# Editing a minibinder against an Aequorivita STAS/SEC14 domain-containing protein

The starting design is a 78-residue, four-helix minibinder that lays its third and fourth helices against a STAS/SEC14 domain-containing protein from Aequorivita. Every structure and outcome here is computed, and none has been tested in the laboratory.

Target sequence: MEKKLLSDFCELYLYDTYSILRVFENQHIDIEKNDWIRANYKAHFGKRPFVVIADRRYPHTLDLDIYKNGKMRNKKGMAIVSTREAEKERALVEQKLFPHSFAFFEHLENARAWAQSFSFK

Starting binder: NPELERLMRKVRRMIKNGATSEEIEELQQQILRFFKAIGAVLALRILKRVMADPDLTNEETLAELLNILGMVKYQMMQ

Computed backbone of the complex, before any changes:
Amino acid sequence: MEKKLLSDFCELYLYDTYSILRVFENQHIDIEKNDWIRANYKAHFGKRPFVVIADRRYPHTLDLDIYKNGKMRNKKGMAIVSTREAEKERALVEQKLFPHSFAFFEHLENARAWAQSFSFK
Amino acid sequence: NPELERLMRKVRRMIKNGATSEEIEELQQQILRFFKAIGAVLALRILKRVMADPDLTNEETLAELLNILGMVKYQMMQ
């Protein structure tokens, strides 16, 4: 059920209906890196709906074009997890770019609870 | 929070039994007033986007409302 994938830029945890993504310090997430992440979502979830939890423990950057060029119809929710104000400000920008439920939490356990109770349609 | 739980129960009932567009609009206004009262800025933004989306079915709208209320619930449990 639980599966952990490791790359040179992130850790990716895959559960039945949600994932936890943890990008390593000082990485930049471009379209190519996001395509690797998406490929693993497709392999694990198939067409089943799911939620992504971005656990932003480490400072990193991302190309916002991933929201335009990396859409997945079955990605039905997102949560950003961080205690840093800069990540909350970044999440406000990303929220405008994601067309489904988009949450911000300070604690991973609250994001997991939200994802586990998610109503898919 | 008792108002949050009341609203979540109402959404769940409407999902189970169905609801008219007019009933859903009234529910959205109740949720809007609640989020304003507690200062739930991010939840308000998401709610307004759901309210403005012409492509959502009634069923999809109700699921989104439940997910927004759930977000507030788990944020309040910190």

On binder helix 3, Leu42 and Arg45 meet the target helix around Gln95, while Ile46 rests on target Phe102 in a neighbouring strand. Helix 4 sets Asn67, Met71 and Tyr74 around target Trp114, and the terminal Gln78 reaches target His107 and Asn110. Each step edits the best design so far, the incumbent, and is compared with it.

## Step 1: E60Y

If E60Y is applied to the binder, binding is predicted to go down. Glu60, on helix 4, only grazes target Lys121. The tyrosine variant cannot be placed reliably on the target, so contacts cannot explain the loss. The starting design remains the incumbent.

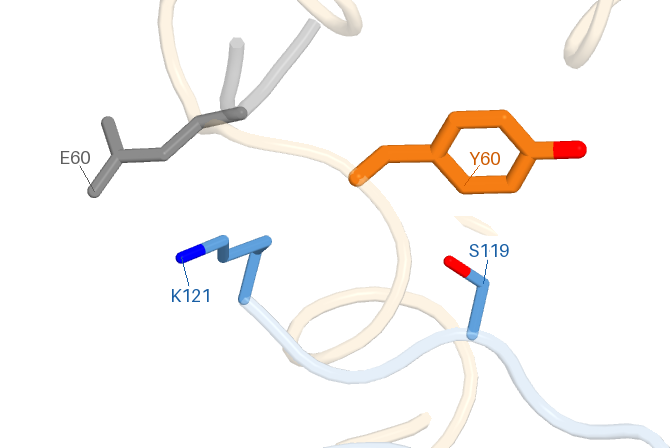
E60Y laid onto the earlier design's pose, with the old side chain gray, the new one orange and target Ser119 and Lys121 blue. Throughout, dashed lines are the polar contacts of just the one model drawn; the discussion ignores those that don't recur across predictions.

## Step 2: L42S

As for L42S, the binder ends up binding far better in the prediction. Leu42 lies against target Leu92 and Gln95, and serine trades that packing for a hydrogen bond to Gln95. The bond may be worth more than an imperfect leucine fit, which need not mean that the site prefers small residues. L42S is carried forward.

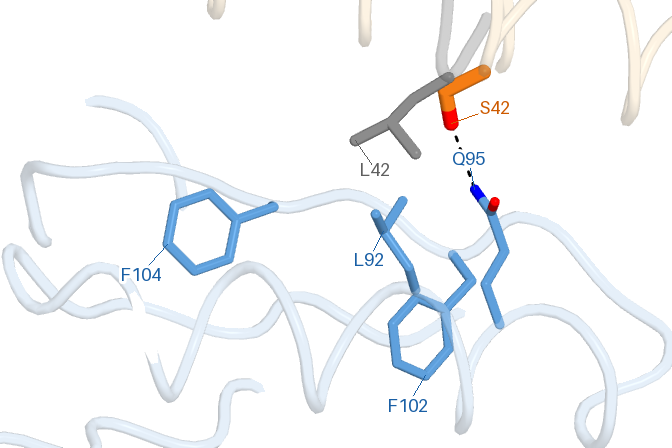
L42S beside target Leu92, Gln95, Phe102 and Phe104.

## Step 3: L66S

Once L66S is in place, the binder is expected to bind the target much as before. Leucine and serine alike only brush target Ser119 from helix 4, so there is probably little packing to lose. Leu66 stays.

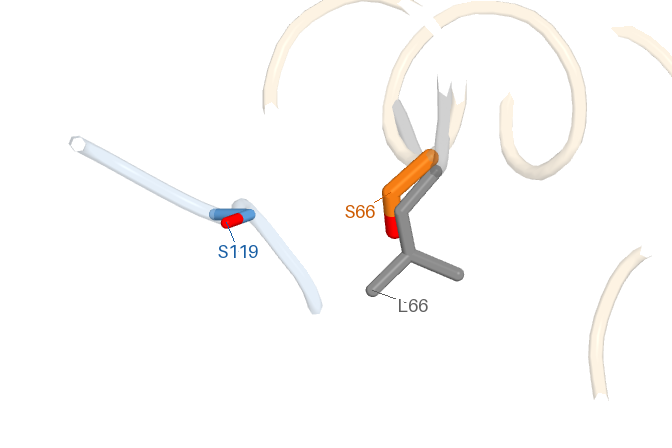
L66S near target Ser119.

## Step 4: S42F

S42F renders the binder far more potent in predicted binding. Where serine offers a hydrogen bond to target Gln95, phenylalanine packs against Lys88, Ala91, Leu92 and Gln95 on the target helix and Phe102 and Phe104 on the strand, while its backbone bonds to Gln95. The ring appears to fill a largely hydrophobic pocket, reaching aromatic partners that neither leucine nor serine engages. This variant becomes the incumbent.

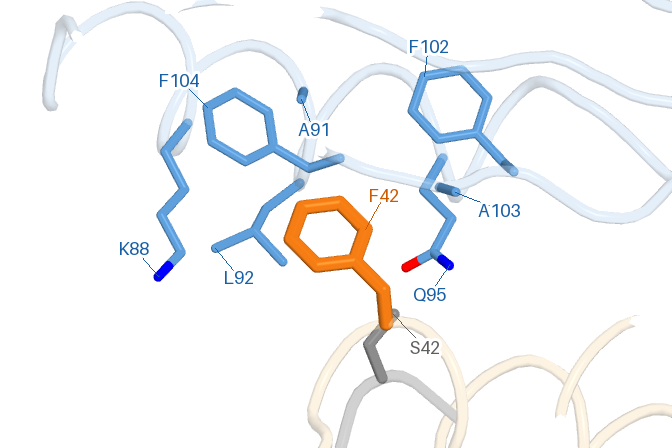
S42F among target Lys88, Ala91, Leu92, Gln95, Phe102 and Phe104.

## Step 5: F35L, I46N and G70T

Here F35L, I46N and G70T together raise predicted binding. Position 35, on helix 2, has no lasting target contact with either residue. Ile46 packs against target Ser101 and Phe102, whereas asparagine hydrogen-bonds to the Phe102 backbone, a natural partner for an amide. On helix 4, threonine rests against target Trp114, which glycine hardly reaches.

Binder Arg45 and Arg49 lose hydrogen bonds to target Gln95 and the Phe98 backbone, respectively. The new contacts may outweigh those losses, but no single edit can be credited. All three are carried forward.

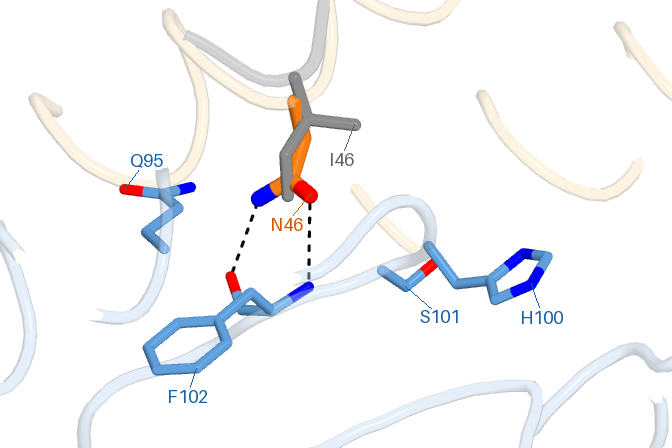
I46N beside target Gln95, His100, Ser101 and Phe102.

## Step 6: F42S, Y74A and Q75K

The binder with F42S, Y74A and Q75K is predicted to underperform the incumbent by a wide margin. Ser42 bonds to target Gln95 but vacates the pocket. On helix 4, Ala74 keeps target Phe105 and adds a backbone bond to Asn110, but loses tyrosine's packing against Ala113 and Trp114. Lys75 preserves glutamine's contacts with target Phe104 and Phe105. Removing two aromatic rings is the likely cost, though the edits are not separated. None is kept.

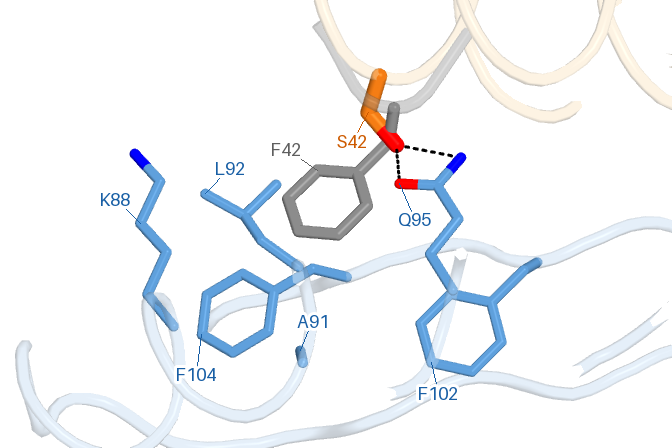
F42S among target Lys88, Ala91, Leu92, Gln95, Phe102 and Phe104.

## Step 7: E60F, E64N and N67E

If E60F, E64N and N67E are applied along helix 4, computed binding goes down. Phe60 lies against target Lys121, as Glu60 does in the incumbent. The shorter Asn64 loses the hydrogen bond to target Ser101. Glu67 takes up a bond to Ser101 but gives up asparagine's packing and hydrogen bond at target Ser119. This reshuffling may loosen the hold on that loop, though the blame cannot be assigned. The incumbent stands.

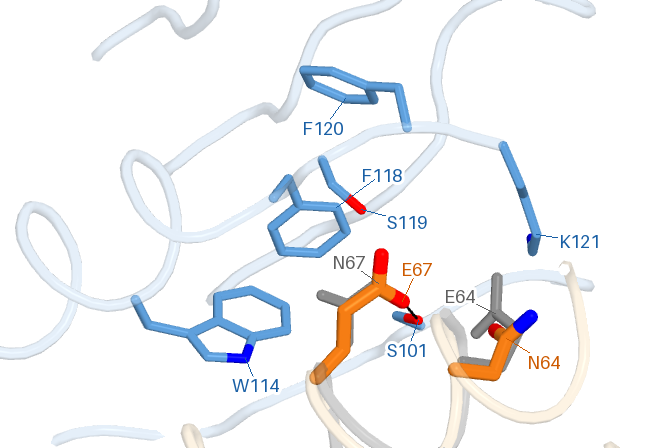
N67E and E64N near target Ser101, Trp114, Phe118 and Ser119.

## Step 8: V41S, E59N and L66M

As for V41S, E59N and L66M, the modelled binder ends up binding about as well as before. Val41 on helix 3 and Glu59 and Leu66 on helix 4 merely skim target Leu92, Lys121 and Ser119, respectively, and their replacements make no stable contact. These rim positions seem to contribute little, and the edits are set aside.

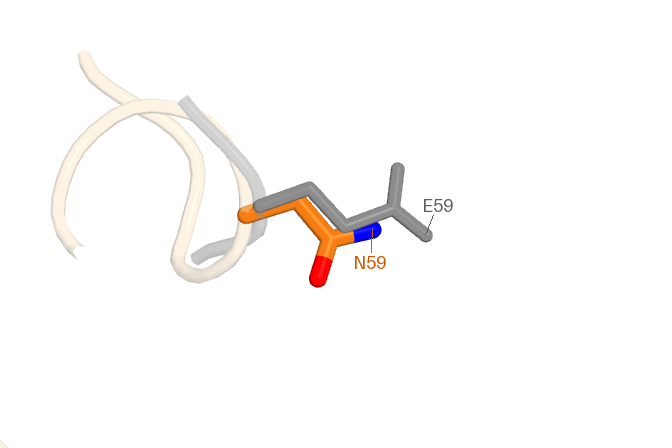
E59N, with no target residue close enough to be drawn.

## Step 9: R45W

Once R45W is made, the binder is predicted to hold the target about as before. Arg45 packs against target Leu92 and Gln95 and bonds to the Leu92 backbone, but sits near the like charge of Lys96. Tryptophan lies against Gln95 and Lys96 instead. Relief from repulsion may offset the lost bond. Arg45 stays.

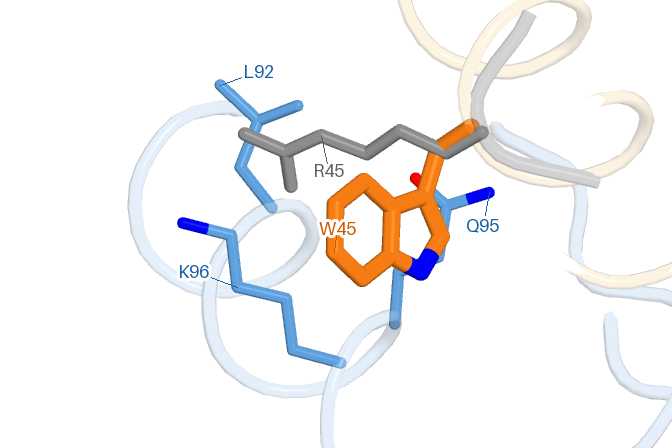
R45W beside target Leu92, Gln95 and Lys96.

## Step 10: N67M, M71V and Q78L

N67M, M71V and Q78L render the binder far less potent in computed binding. Met67 packs against target Trp114 and Phe118 but lacks Asn67's hydrogen bonds. The smaller Val71 still meets target Ala103 and Trp114. Gln78, which in the incumbent bonds to the backbone of target Glu106 and His107, gives way to a leucine with no settled contact. Binder Glu64 also loses its bond to target Ser101. The loss of these polar links plausibly explains the combined result, and the edits are dropped.

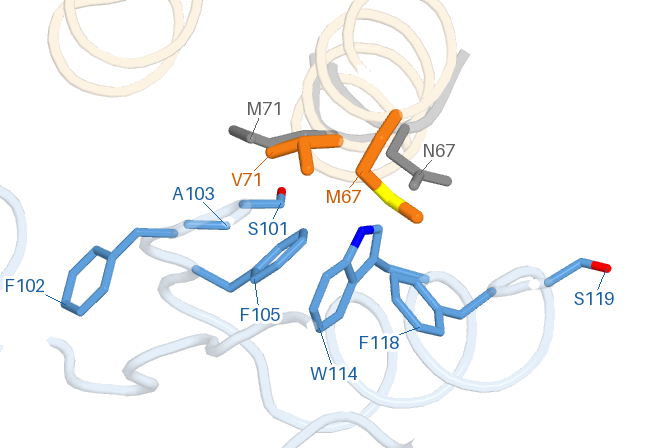
N67M and M71V near target Ala103, Trp114, Phe118 and Ser119.

## Step 11: R45Q, T70P and Q78E

Here R45Q, T70P and Q78E lower predicted binding. Gln45 keeps target Gln95 but loses Leu92, and Pro70 scarcely reaches target Trp114, where threonine packs. Glu78 retains the bonds to the target loop while bringing a negative charge near Glu106. Proline lacks a backbone NH and may disturb helix 4, but this step does not isolate it. The incumbent is unchanged.

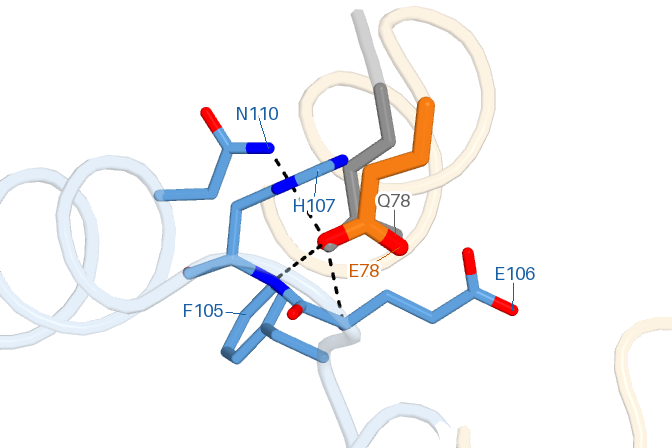
Q78E beside target Phe105, Glu106, His107 and Asn110.

## Step 12: T70N

The binder with T70N roughly matches the incumbent in predicted binding. Asparagine makes only glancing contact with target Trp114 and Ser117, so threonine's packing against Trp114 appears dispensable. Any harm from proline here would therefore more likely come from its effect on the backbone. Thr70 stays.

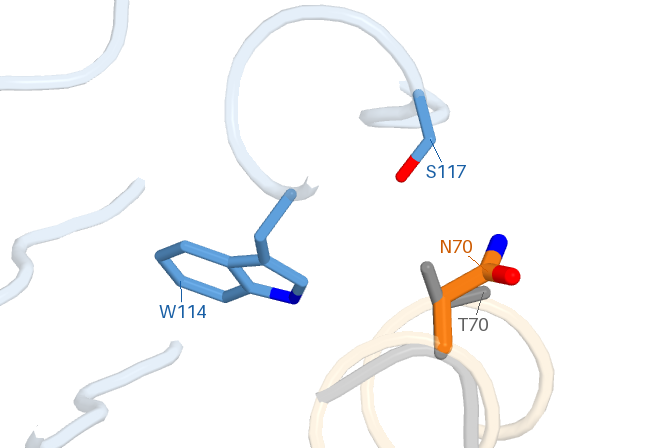
T70N near target Trp114 and Ser117.

## Step 13: V41M

If V41M is applied, binding is expected to stay flat. The longer methionine packs against target Leu92, which valine only grazes. Binder Phe42 and Arg45 already contact that leucine, so more packing there may add little. Val41 stays.

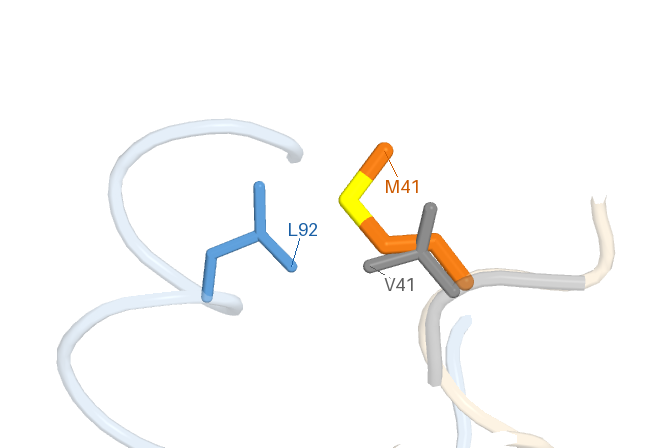
V41M beside target Leu92.

## Step 14: R45Y

As for R45Y, the binder ends up with about the same predicted affinity. Like tryptophan, tyrosine gives up target Leu92 and lies along Gln95 and Lys96. A neutral ring again seems an even trade for arginine's hydrogen bond and unfavorable charge. The edit is not kept.

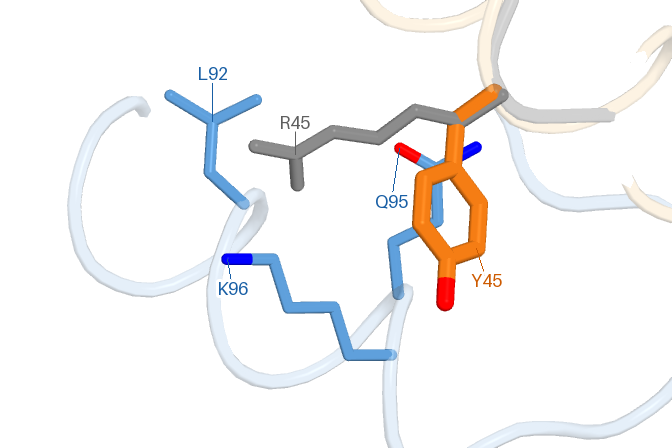
R45Y beside target Leu92, Gln95 and Lys96.

## Step 15: Q78E

Once Q78E is made alone, the modelled binder binds much as before. Glutamate preserves glutamine's packing and its bonds to the backbone of target Glu106 and His107. A new bond to target Asn110 may balance repulsion from Glu106. This suggests that the loss in step 11 involves the other edits. Gln78 stays.

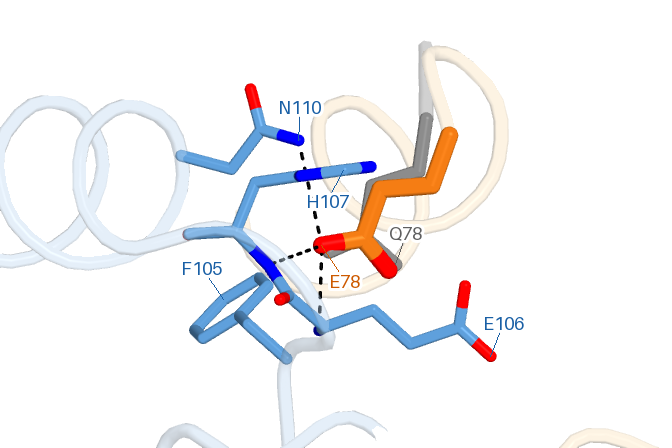
Q78E with target Phe105, Glu106, His107 and Asn110.

## Step 16: P2K, L32K and R45Y

P2K, L32K and R45Y render the binder neither clearly more nor less potent in predicted binding. Positions 2 and 32, on helices 1 and 2, have no persistent target contact before or after, and Tyr45 again exchanges target Leu92 for Lys96. The added lysines appear immaterial to the interface. None of the edits is carried forward.

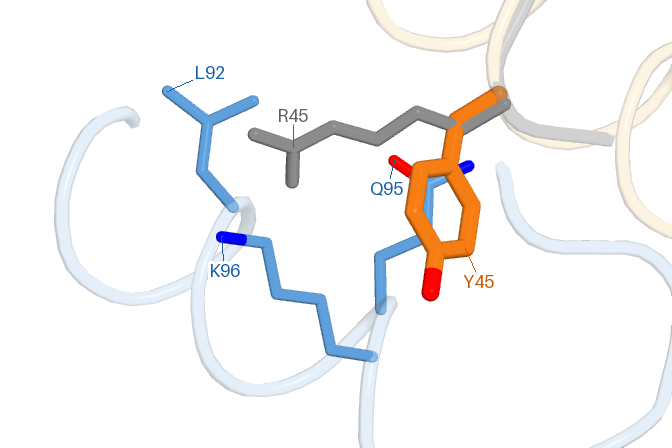
R45Y with target Leu92, Gln95 and Lys96.

## Step 17: R45N

Here R45N keeps computed binding steady. The short, neutral amide loses target Leu92 and the repulsion from Lys96, while packing against and hydrogen-bonding to Gln95. Very different side chains thus seem to serve here, all of them touching Gln95. Arg45 remains.

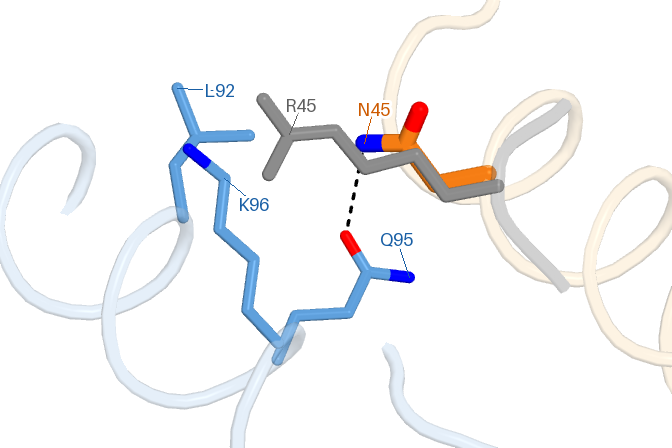
R45N beside target Leu92, Gln95 and Lys96.

## Step 18: N67D

The binder with N67D is predicted to underperform the incumbent. Asp67 keeps the hydrogen bonds to target Trp114 and the Ser119 backbone and still lies against Phe118, exchanging packing at Ser119 for another bond to it. These contacts do not readily explain the loss. One possibility is that a carboxylate pays more than an amide to shed water here, which would also fit the Glu67 variant. Asn67 stays.

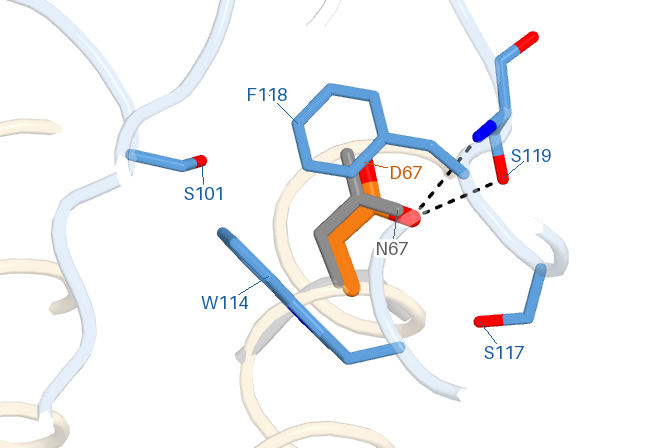
N67D near target Ser101, Trp114, Ser117, Phe118 and Ser119.

## Step 19: E60V

If E60V is applied, predicted binding stays flat. Valine rests against target Lys121 as glutamate does, so a negative charge seems unnecessary here and its removal is unlikely to explain the tyrosine result. Glu60 is retained.

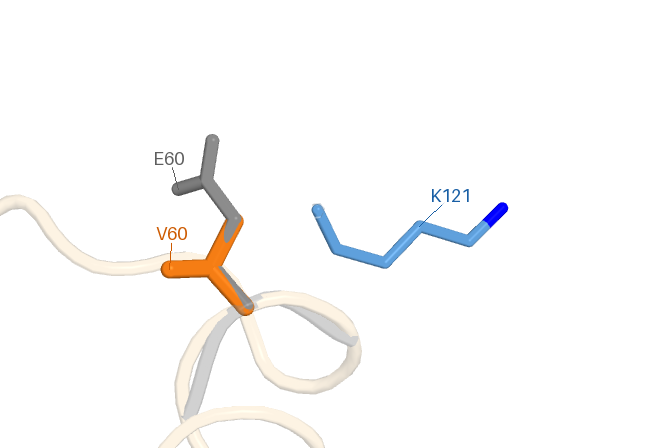
E60V beside target Lys121.

## The design with F35L, L42F, I46N and G70T

The best design overall is the incumbent from step 5. It is predicted to bind far better than the start, and its interface is modelled with confidence.

Final binder: NPELERLMRKVRRMIKNGATSEEIEELQQQILRFLKAIGAVFALRNLKRVMADPDLTNEETLAELLNILTMVKYQMMQ

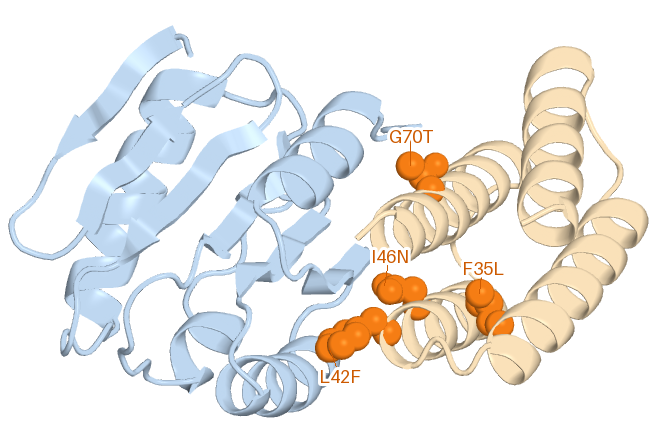
The whole final complex, with the target pale blue, the binder pale orange and the side chains that differ from the start as orange spheres.

## What this target wants from a binder

The predictions most clearly favor phenylalanine at binder position 42, between the target helix around Leu92 and the strand bearing Phe102 and Phe104. A second hydrophobic patch sets binder Met71 and Tyr74 against target Ala103, Phe105 and Trp114, although neither position is tested alone.

Around these patches, the favored designs hydrogen-bond to the target backbone through Asn46, Arg49, Asn67, Gln75 and Gln78, and to target Ser101 through Glu64. Position 67 does best with neutral asparagine, while 78 accepts glutamine or glutamate. The benefit of Asn46 is seen only alongside Leu35 and Thr70. Binder positions 41, 45 and 66 tolerate varied side chains without predicted gain.

The predictions argue against leucine or serine at 42, an acid at 67 and tyrosine at 60. With less certainty, since the edits come in groups, they also discourage trimming Tyr74, putting proline in helix 4, and making positions 67 and 78 hydrophobic.